# Designing a nanobody against a DUF3781 domain-containing protein

Target, a DUF3781 domain-containing protein from Flavobacteriales: MKNYKKELIDKIGYTELVYGRIKKKLTLDFTNDKIEELILAIISETDEHDFIKTGKNIYITDNIRNIRLTINSYTNRIITADKLNKIKNAKNKQIS

Starting nanobody, numbered sequentially along the chain: QVQLQESGGGLVQPGGSLRLSCTASESILLVKEMGWYRQISGKERELVARIRISDDSTDYSDSVKGRFTITRDNTKNTVYLQMNSLKRGDTAVYYCNAQRYRGRKLLDIWGQGTQVTVSS

Computed backbone of the complex, before any changes:
Amino acid sequence: MKNYKKELIDKIGYTELVYGRIKKKLTLDFTNDKIEELILAIISETDEHDFIKTGKNIYITDNIRNIRLTINSYTNRIITADKLNKIKNAKNKQIS
Amino acid sequence: QVQLQESGGGLVQPGGSLRLSCTASESILLVKEMGWYRQISGKERELVARIRISDDSTDYSDSVKGRFTITRDNTKNTVYLQMNSLKRGDTAVYYCNAQRYRGRKLLDIWGQGTQVTVSS
């Protein structure tokens, strides 16, 4: 069985621009080092069977932290991270 | 730097109950697990209960199963240990622990401990 989780933990990469993007999208006052630690925490704590691969992207959703990661599977670079709360507000009305 | 503050220790009679609290000084977004260990005088520190922050899964030592419950309050950076049906053998210093990510490593962060004494 291929272990994408171990590969991502070992090899995940960051471009210079992605830190600002993630801080803005998550509304976090984190240093770059703390952003990397957060990304590794989410990857490490998500069951590999719950990773969703669509095209060249891997999506990892952490429902407790309310964060979804988007990672390029070819380069192992984080593309972005998004809050789930924005999506959850519309869904919360439907579910009661 | 994450710091942990325990509270809720004290003196209680056998069969009684106590509730321990542990509050982290910063956001627990970087914390993998939190839990409680205890050190009985003259013995090594041992696991009591742990909770994984990402999914609330729990692990208990056999000596406390059915009597102790670990929970967390996701609005307060706090974990609790409800200790019921206390026995004299539960007398120990109870330490809060958090496993926090630092880079690609996990580091153990420890509280200073709170004394629990079960005696009539």

Nothing here is measured: every structure and every effect on binding comes from a model.

## The CDR1 and CDR3 loops

Step 1. The starting binder, our first baseline, has no reliable pose, so its Leu29 (CDR1) and Gly103 (CDR3) have no known partners. Is L29F+G103L neutral for binding?

Prediction: No, it is detrimental. The pose stays uncertain, leaving no contacts to explain why these larger hydrophobic side chains fare worse.

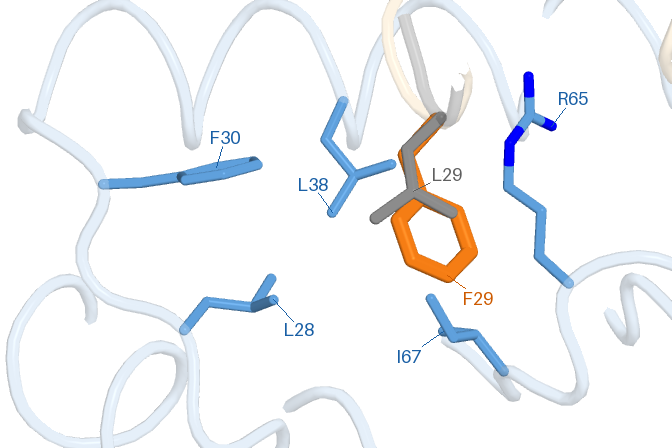
L29F near target Leu28, Phe30, Leu38, Arg65 and Ile67, with the old side chain gray, the new one orange and target residues blue. Dashes in these pictures mark polar contacts in a single prediction; a bond that most other predictions lack is treated as absent in the text.

Step 2. Binder Ile28 and Leu29 in CDR1 and Tyr101 and Gly103 in CDR3 likewise lack defined contacts. What is the expected outcome of I28L+L29R+Y101D+G103T?

Prediction: Likely impaired relative to the baseline. Again no dependable pose emerges. Trading two hydrophobic side chains for charged ones may hurt, but the mutations cannot be judged separately.

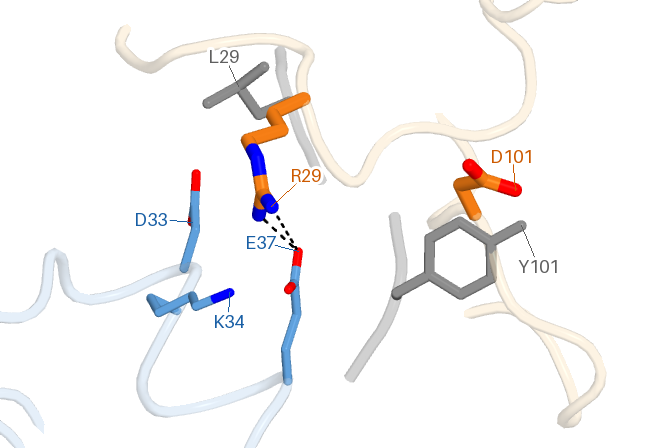
L29R+Y101D with target Asp33, Lys34 and Glu37, the old binder laid onto the new pose.

Step 3. Binder Lys32 in CDR1 has no identifiable partner either. Is the effect of K32R on affinity enhancing, neutral or detrimental?

Prediction: Enhancing, and it becomes the baseline. The binder now settles into a pose, with Arg32 against target Glu45. Arginine keeps the positive charge, and its broad, flat end probably meets this acidic residue better than lysine can.

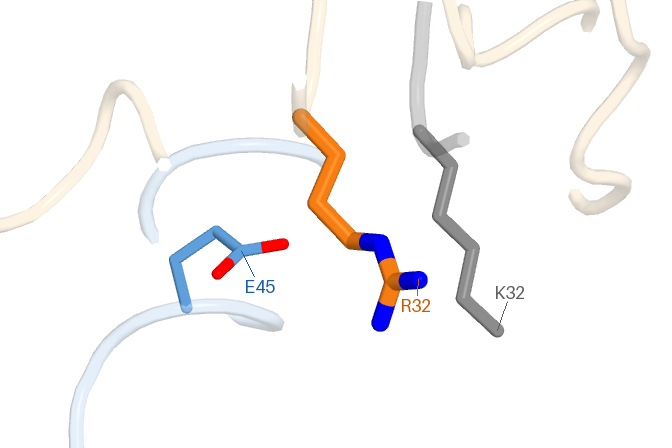
K32R beside target Glu45.

Step 4. Binder Leu29 rests against target Arg65 and forms a backbone hydrogen bond with it. In CDR3, binder Arg104 hydrogen-bonds to the backbone of target Ile9 and Asp10. Is L29Q+R104Y likely to make the binder stickier?

Prediction: No, likely far less sticky, and the pose becomes uncertain. Glutamine is more polar than leucine, and tyrosine lacks arginine's several hydrogen-bond donors, so either mutation could remove an anchor.

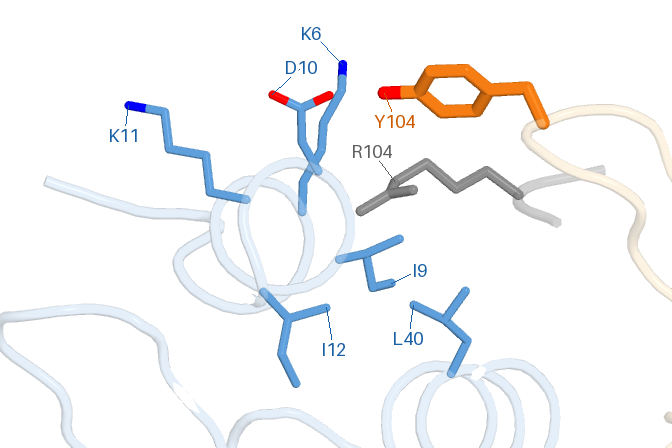
R104Y with target Lys6, Ile9, Asp10, Lys11, Ile12 and Leu40, the variant laid onto the earlier pose.

Step 5. Binder Leu30 in CDR1 nestles among target Phe30, Lys34, Glu37 and Leu38. Does binding get better or worse with L30A?

Prediction: Worse, most likely. The model no longer places the binder reliably. In this baseline, alanine is probably too short to fill the space leucine occupies.

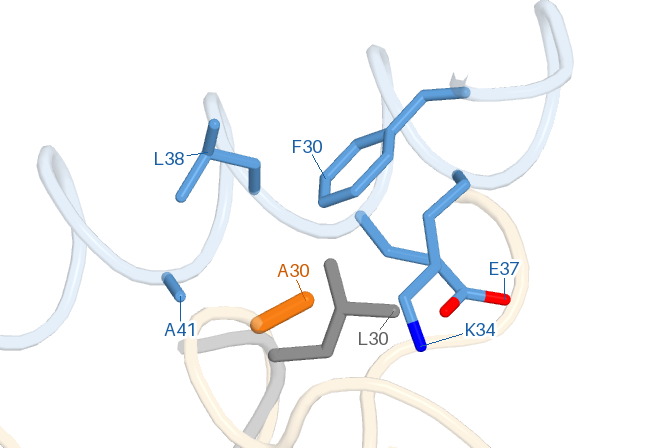
L30A with target Phe30, Lys34, Glu37, Leu38 and Ala41.

Step 6. Binder Leu29 and Val31 make backbone hydrogen bonds with target Arg65, which Leu29 and CDR2's Ile53 also lean on. Binder Asp56 has no lasting contact. Is L29E+V31A+I53L+D56Y a neutral change?

Prediction: No, it is strongly detrimental, and no trustworthy pose remains. Three neighbors of target Arg65 change at once, plausibly unsettling that patch despite glutamate's complementary charge.

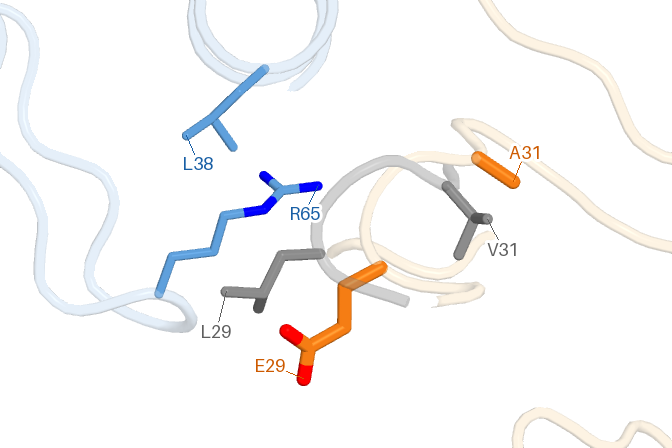
L29E+V31A with target Leu38 and Arg65.

## Around target Glu45 and Ile64

Step 7. Binder Ser54 in CDR2 touches target Glu45. Binder Tyr101 hydrogen-bonds to that glutamate and lies over target Ala41 and Ser44. What outcome is expected for S54G+Y101F?

Prediction: Likely comparable to the baseline, which stays. Gly54 makes a backbone hydrogen bond with target Glu45, while Phe101 contacts target Ile9, Glu37, Leu40, Ala41 and Ser44. These gains may offset the lost hydroxyl bond.

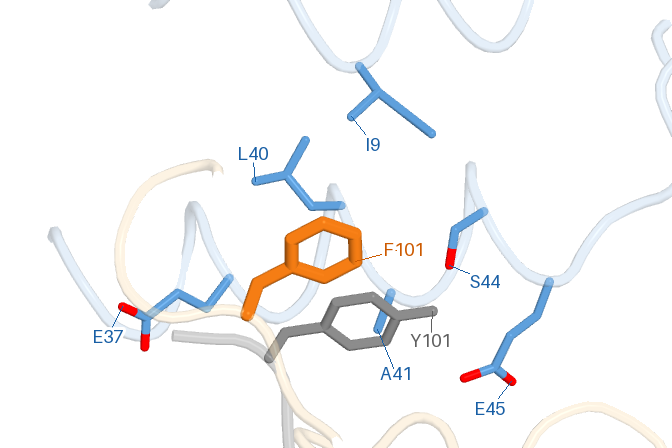
Y101F with target Ile9, Glu37, Leu40, Ala41, Ser44 and Glu45.

Step 8. Binder Asp55 in CDR2 only grazes target Ile64. How should the effect of D55T on affinity be classified?

Prediction: Enhancing, so it is carried forward. Thr55 still only brushes target Ile64, and contacts do not explain the gain. Removing a negative charge near target Glu45 and Asp62 may ease repulsion.

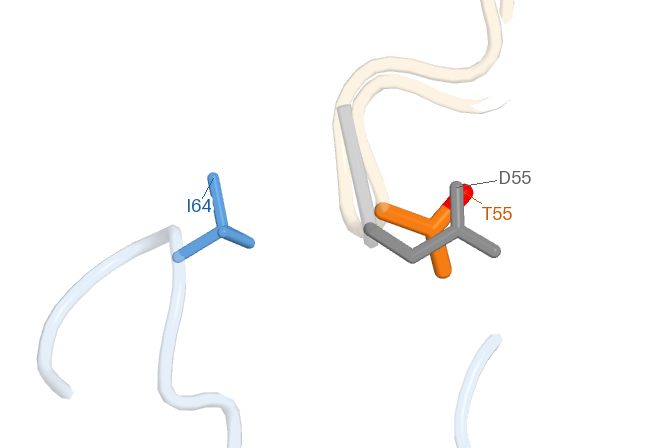
D55T beside target Ile64.

Step 9. In the new baseline, binder Leu30 still sits among target Phe30, Lys34, Glu37 and Leu38. Is L30A likely to make this binder stickier?

Prediction: No, likely less sticky. A pose survives, but Ala30 reaches only target Glu37 and Leu38. CDR1 and CDR2 pick up contacts elsewhere, while binder Gly103 loses its backbone bond to target Glu37 and Arg104 leaves target Leu40. The smaller side chain seems to shift the fit unfavorably here.

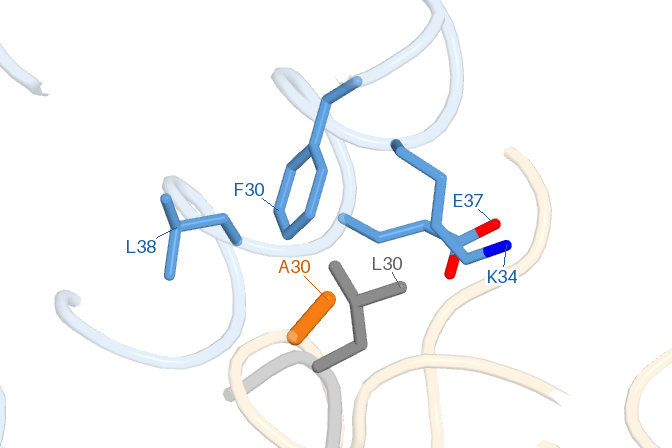
L30A with target Phe30, Lys34, Glu37 and Leu38.

Step 10. Binder Val31 has a backbone hydrogen bond with target Arg65, and binder Ser54 touches and hydrogen-bonds to target Glu45. Is binding better or worse with V31Y+S54G?

Prediction: Better, most likely, and both mutations are kept. Tyr31 retains the backbone bond, and Gly54 makes one with target Glu45. Binder Arg104 settles against target Asp10 and Ile12 while leaving Leu40, and binder Leu30 releases target Glu37. The ring may brace CDR1 and glycine may help CDR2 turn, though neither is tested alone.

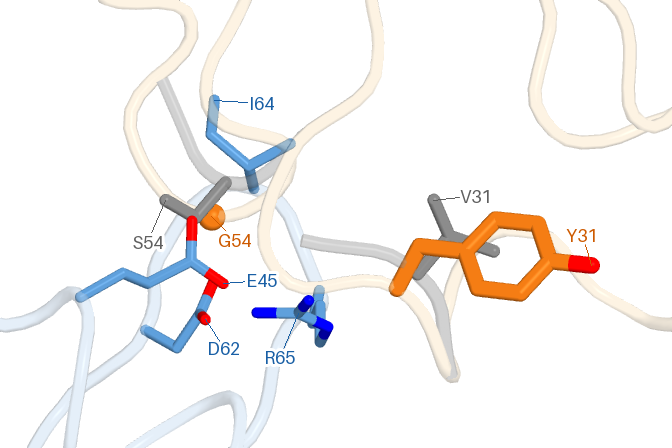
V31Y+S54G with target Glu45, Asp62, Ile64 and Arg65.

Step 11. Binder Glu26 in CDR1 forms a salt bridge with target Lys34. Binder Ile53 lies against target Arg65 and has a backbone hydrogen bond with target Glu45. Is E26Y+I53E neutral?

Prediction: No, it is strongly detrimental, and the pose loses definition. Tyrosine cannot form the salt bridge, and Glu53 would bring negative charge toward target Glu45 and Asp62. Either could be responsible.

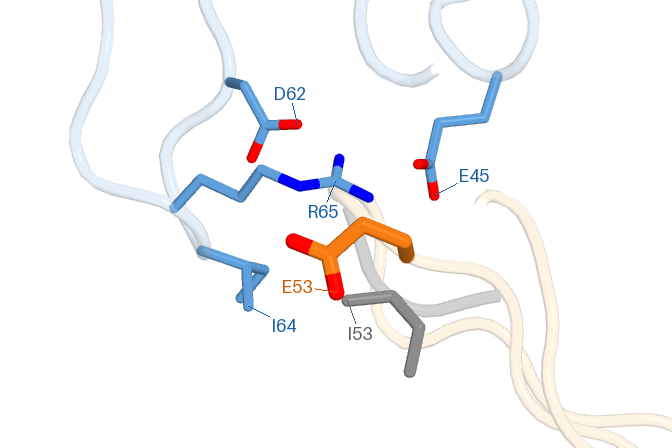
I53E with target Glu45, Asp62, Ile64 and Arg65, the variant laid onto the earlier pose.

Step 12. Binder Glu33 in CDR1 has no stable partner, while Tyr101 covers target Ile9, Glu37, Leu40, Ala41 and Ser44. What is the expected outcome of E33A+Y101F?

Prediction: Likely improved, giving a new baseline. Ala33 skims target Glu45, and Phe101 keeps the same partners except Ile9. Shedding an acid near that glutamate may help, and the largely nonpolar patch seems not to need tyrosine's hydroxyl. The credit cannot be divided.

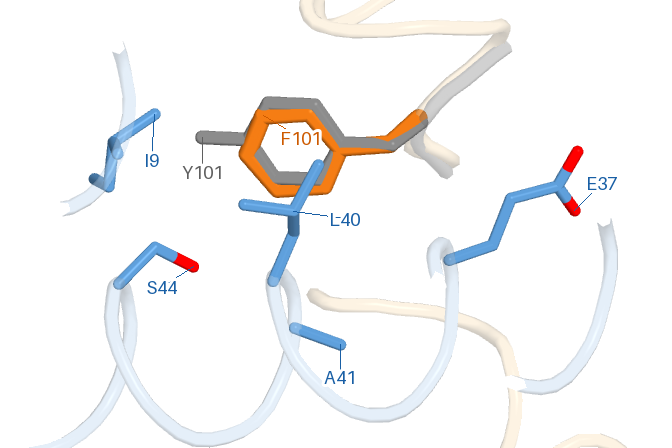
Y101F with target Ile9, Glu37, Leu40, Ala41 and Ser44.

Step 13. Target Glu45 meets binder Arg32 and the backbone of Gly54. Binder Thr55 lightly touches target Glu45 and Ile64, and Arg102 in CDR3 grazes target Glu37. Is R32T+G54E+T55I+R102L enhancing, neutral or detrimental?

Prediction: Detrimental. Thr32 contacts target Ala41 and Glu45, while Ile55 and Leu102 remain marginal. Glu54 hydrogen-bonds to target Thr46 but loses the backbone bond and crowds the like-charged target Asp62. Removing two arginines and adding an acid probably suits this acidic surface poorly, despite added CDR3 contacts.

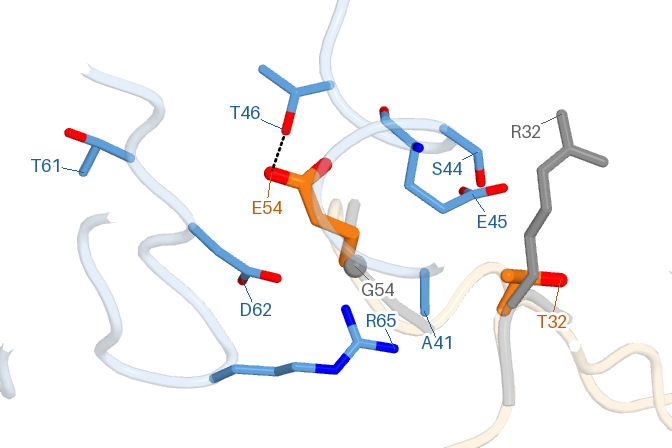
R32T+G54E with target Ala41, Ser44, Glu45, Thr46, Thr61, Asp62 and Arg65.

Step 14. Binder Asp56 in CDR2 makes only glancing contact with target Ile64. Is D56N likely to make the binder stickier?

Prediction: No, likely unchanged, and it is not kept. Asn56 makes the same faint contact, suggesting this position is too peripheral for its charge to matter.

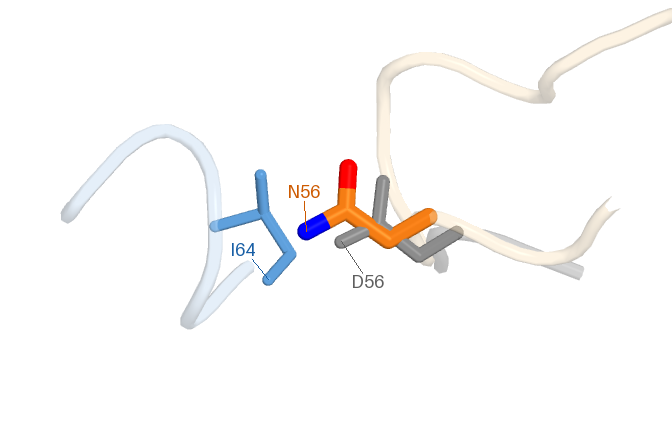
D56N beside target Ile64.

## Along the target helix from Lys34 to Leu38

Step 15. Binder Leu30 contacts target Phe30, Lys34 and Leu38, and Tyr31 keeps its backbone bond with target Arg65. Binder Arg52 (CDR2) brushes target Glu45, and Leu107 (CDR3) has no regular partner. Does binding get better or worse with L30A+Y31F+R52G+L107I?

Prediction: Better, most likely, and all four are carried forward. Ala30 meets target Lys34, Glu37 and Leu38, while Phe31, Gly52 and Ile107 behave like their predecessors. Binder Leu29 now reaches target Leu28 and Phe30, and Ser27 gains a backbone bond with target Lys34, suggesting that CDR1 sits closer. L30A alone is unfavorable in earlier baselines, so the surrounding mutations may accommodate it or simply outweigh its cost.

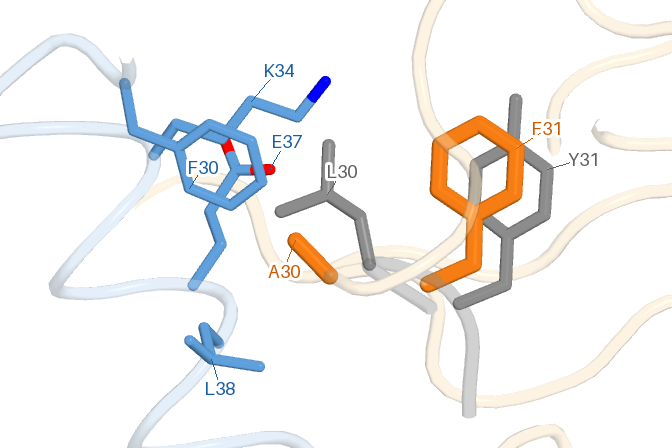
L30A+Y31F with target Phe30, Lys34, Glu37 and Leu38.

Step 16. Binder Ala30 now rests on target Lys34, Glu37 and Leu38. Is A30V a neutral change?

Prediction: Yes, about neutral, so alanine stays. Val30 contacts target Phe30 instead, and binder Ser27 and Leu29 lose their recent gains, while Thr55 adds a hydrogen bond with target Glu45. The rearrangement seems to be an even trade.

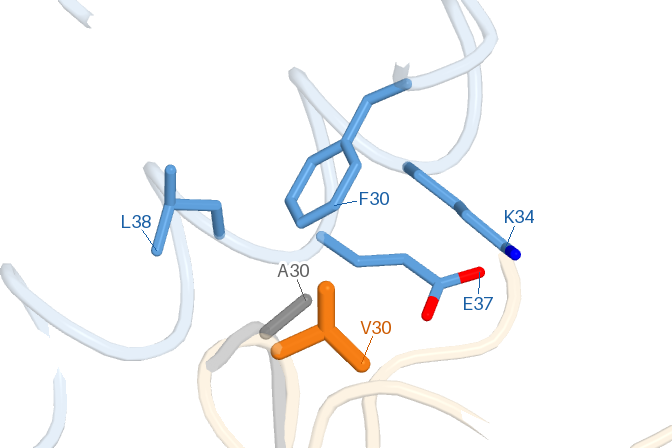
A30V with target Phe30, Lys34, Glu37 and Leu38.

Step 17. Binder Phe31 engages the target only through a backbone hydrogen bond with Arg65. What outcome is expected for F31A?

Prediction: Likely greatly impaired. Ala31 keeps that bond, but binder Arg32 loses its salt bridge and Ile53 its backbone bond with target Glu45. Binder Leu29 leaves target Leu28, and Arg100 nears the like-charged target Lys34. The ring probably supports the binder's loops from within, holding other residues in place.

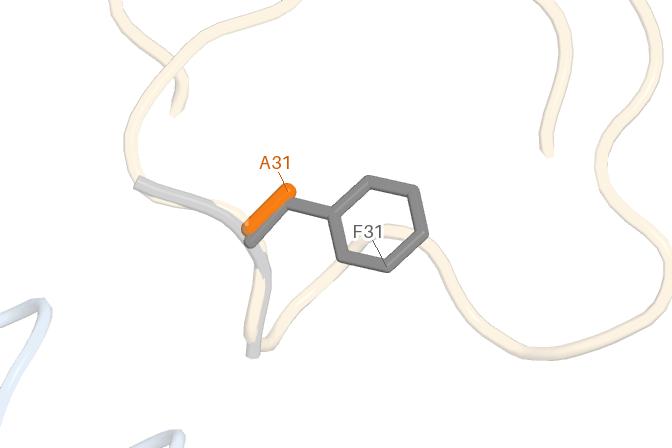
F31A, with no target residue close enough to be drawn.

Step 18. Binder Asp56 skims target Ile64, and Arg100 in CDR3 forms a salt bridge with target Glu37. How should the effect of D56N+R100K on affinity be classified?

Prediction: Neutral, and the baseline stands. Asn56 remains peripheral and Lys100 preserves the salt bridge, so either positive side chain appears to serve. CDR2 loses backbone bonds with target Glu45, while CDR1 gains some packing.

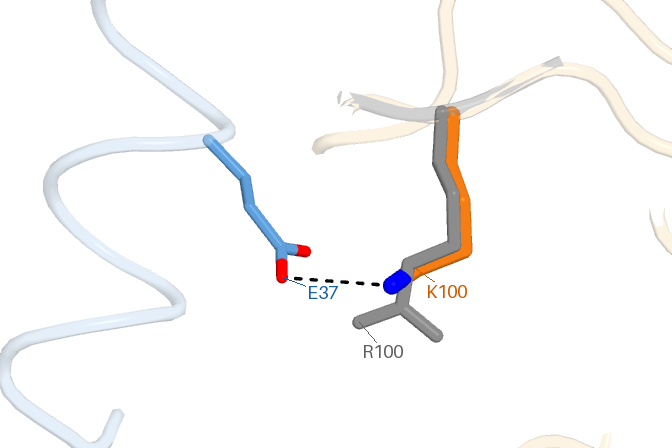
R100K beside target Glu37.

## The whole interface

The best design comes from step 15, with a confidently modelled interface and far better predicted binding than the start. It carries L30A+V31F+K32R+E33A+R52G+S54G+D55T+Y101F+L107I.

Final sequence: QVQLQESGGGLVQPGGSLRLSCTASESILAFRAMGWYRQISGKERELVARIGIGTDSTDYSDSVKGRFTITRDNTKNTVYLQMNSLKRGDTAVYYCNAQRFRGRKLIDIWGQGTQVTVSS

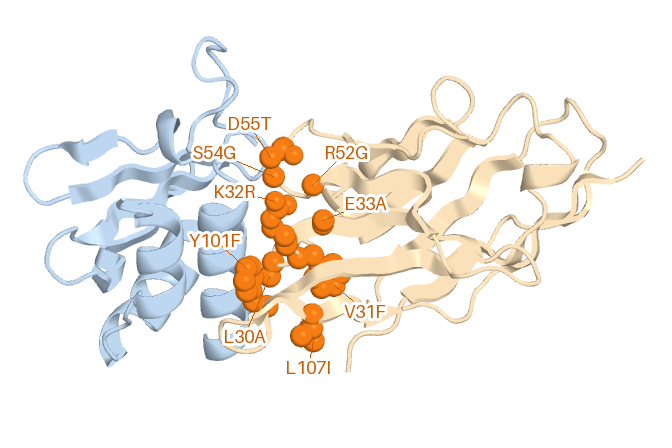
The final complex, with the target pale blue, the binder pale orange and side chains that differ from the start as orange spheres.

What does this target want from a binder?

The predictions favor surrounding target Glu45 with binder Arg32 and the backbone of positions 53 to 55, where hydrophobic Ile53, small Gly54 and uncharged Thr55 sit. They favor a bulky aromatic at binder position 31, apparently as loop support, and Leu29 against target Leu28, Phe30 and Arg65. Position 30 depends on context: leucine beats alanine early, while alanine and valine serve about equally in the final setting.

The favored design also pairs binder Glu26 with target Lys34 and a positive residue at 100 with target Glu37. Its Phe101 lies over target Leu40 and Ala41, and its Arg104 bonds to the target backbone at Ile9 and Ile12.

The predictions disfavor shrinking position 31 to alanine and placing acids near target Glu45 and Asp62, although position 56 tolerates one. Replacing binder Glu26, Leu29, Ile53 or Arg104 also looks risky, but that evidence comes only from combined mutations.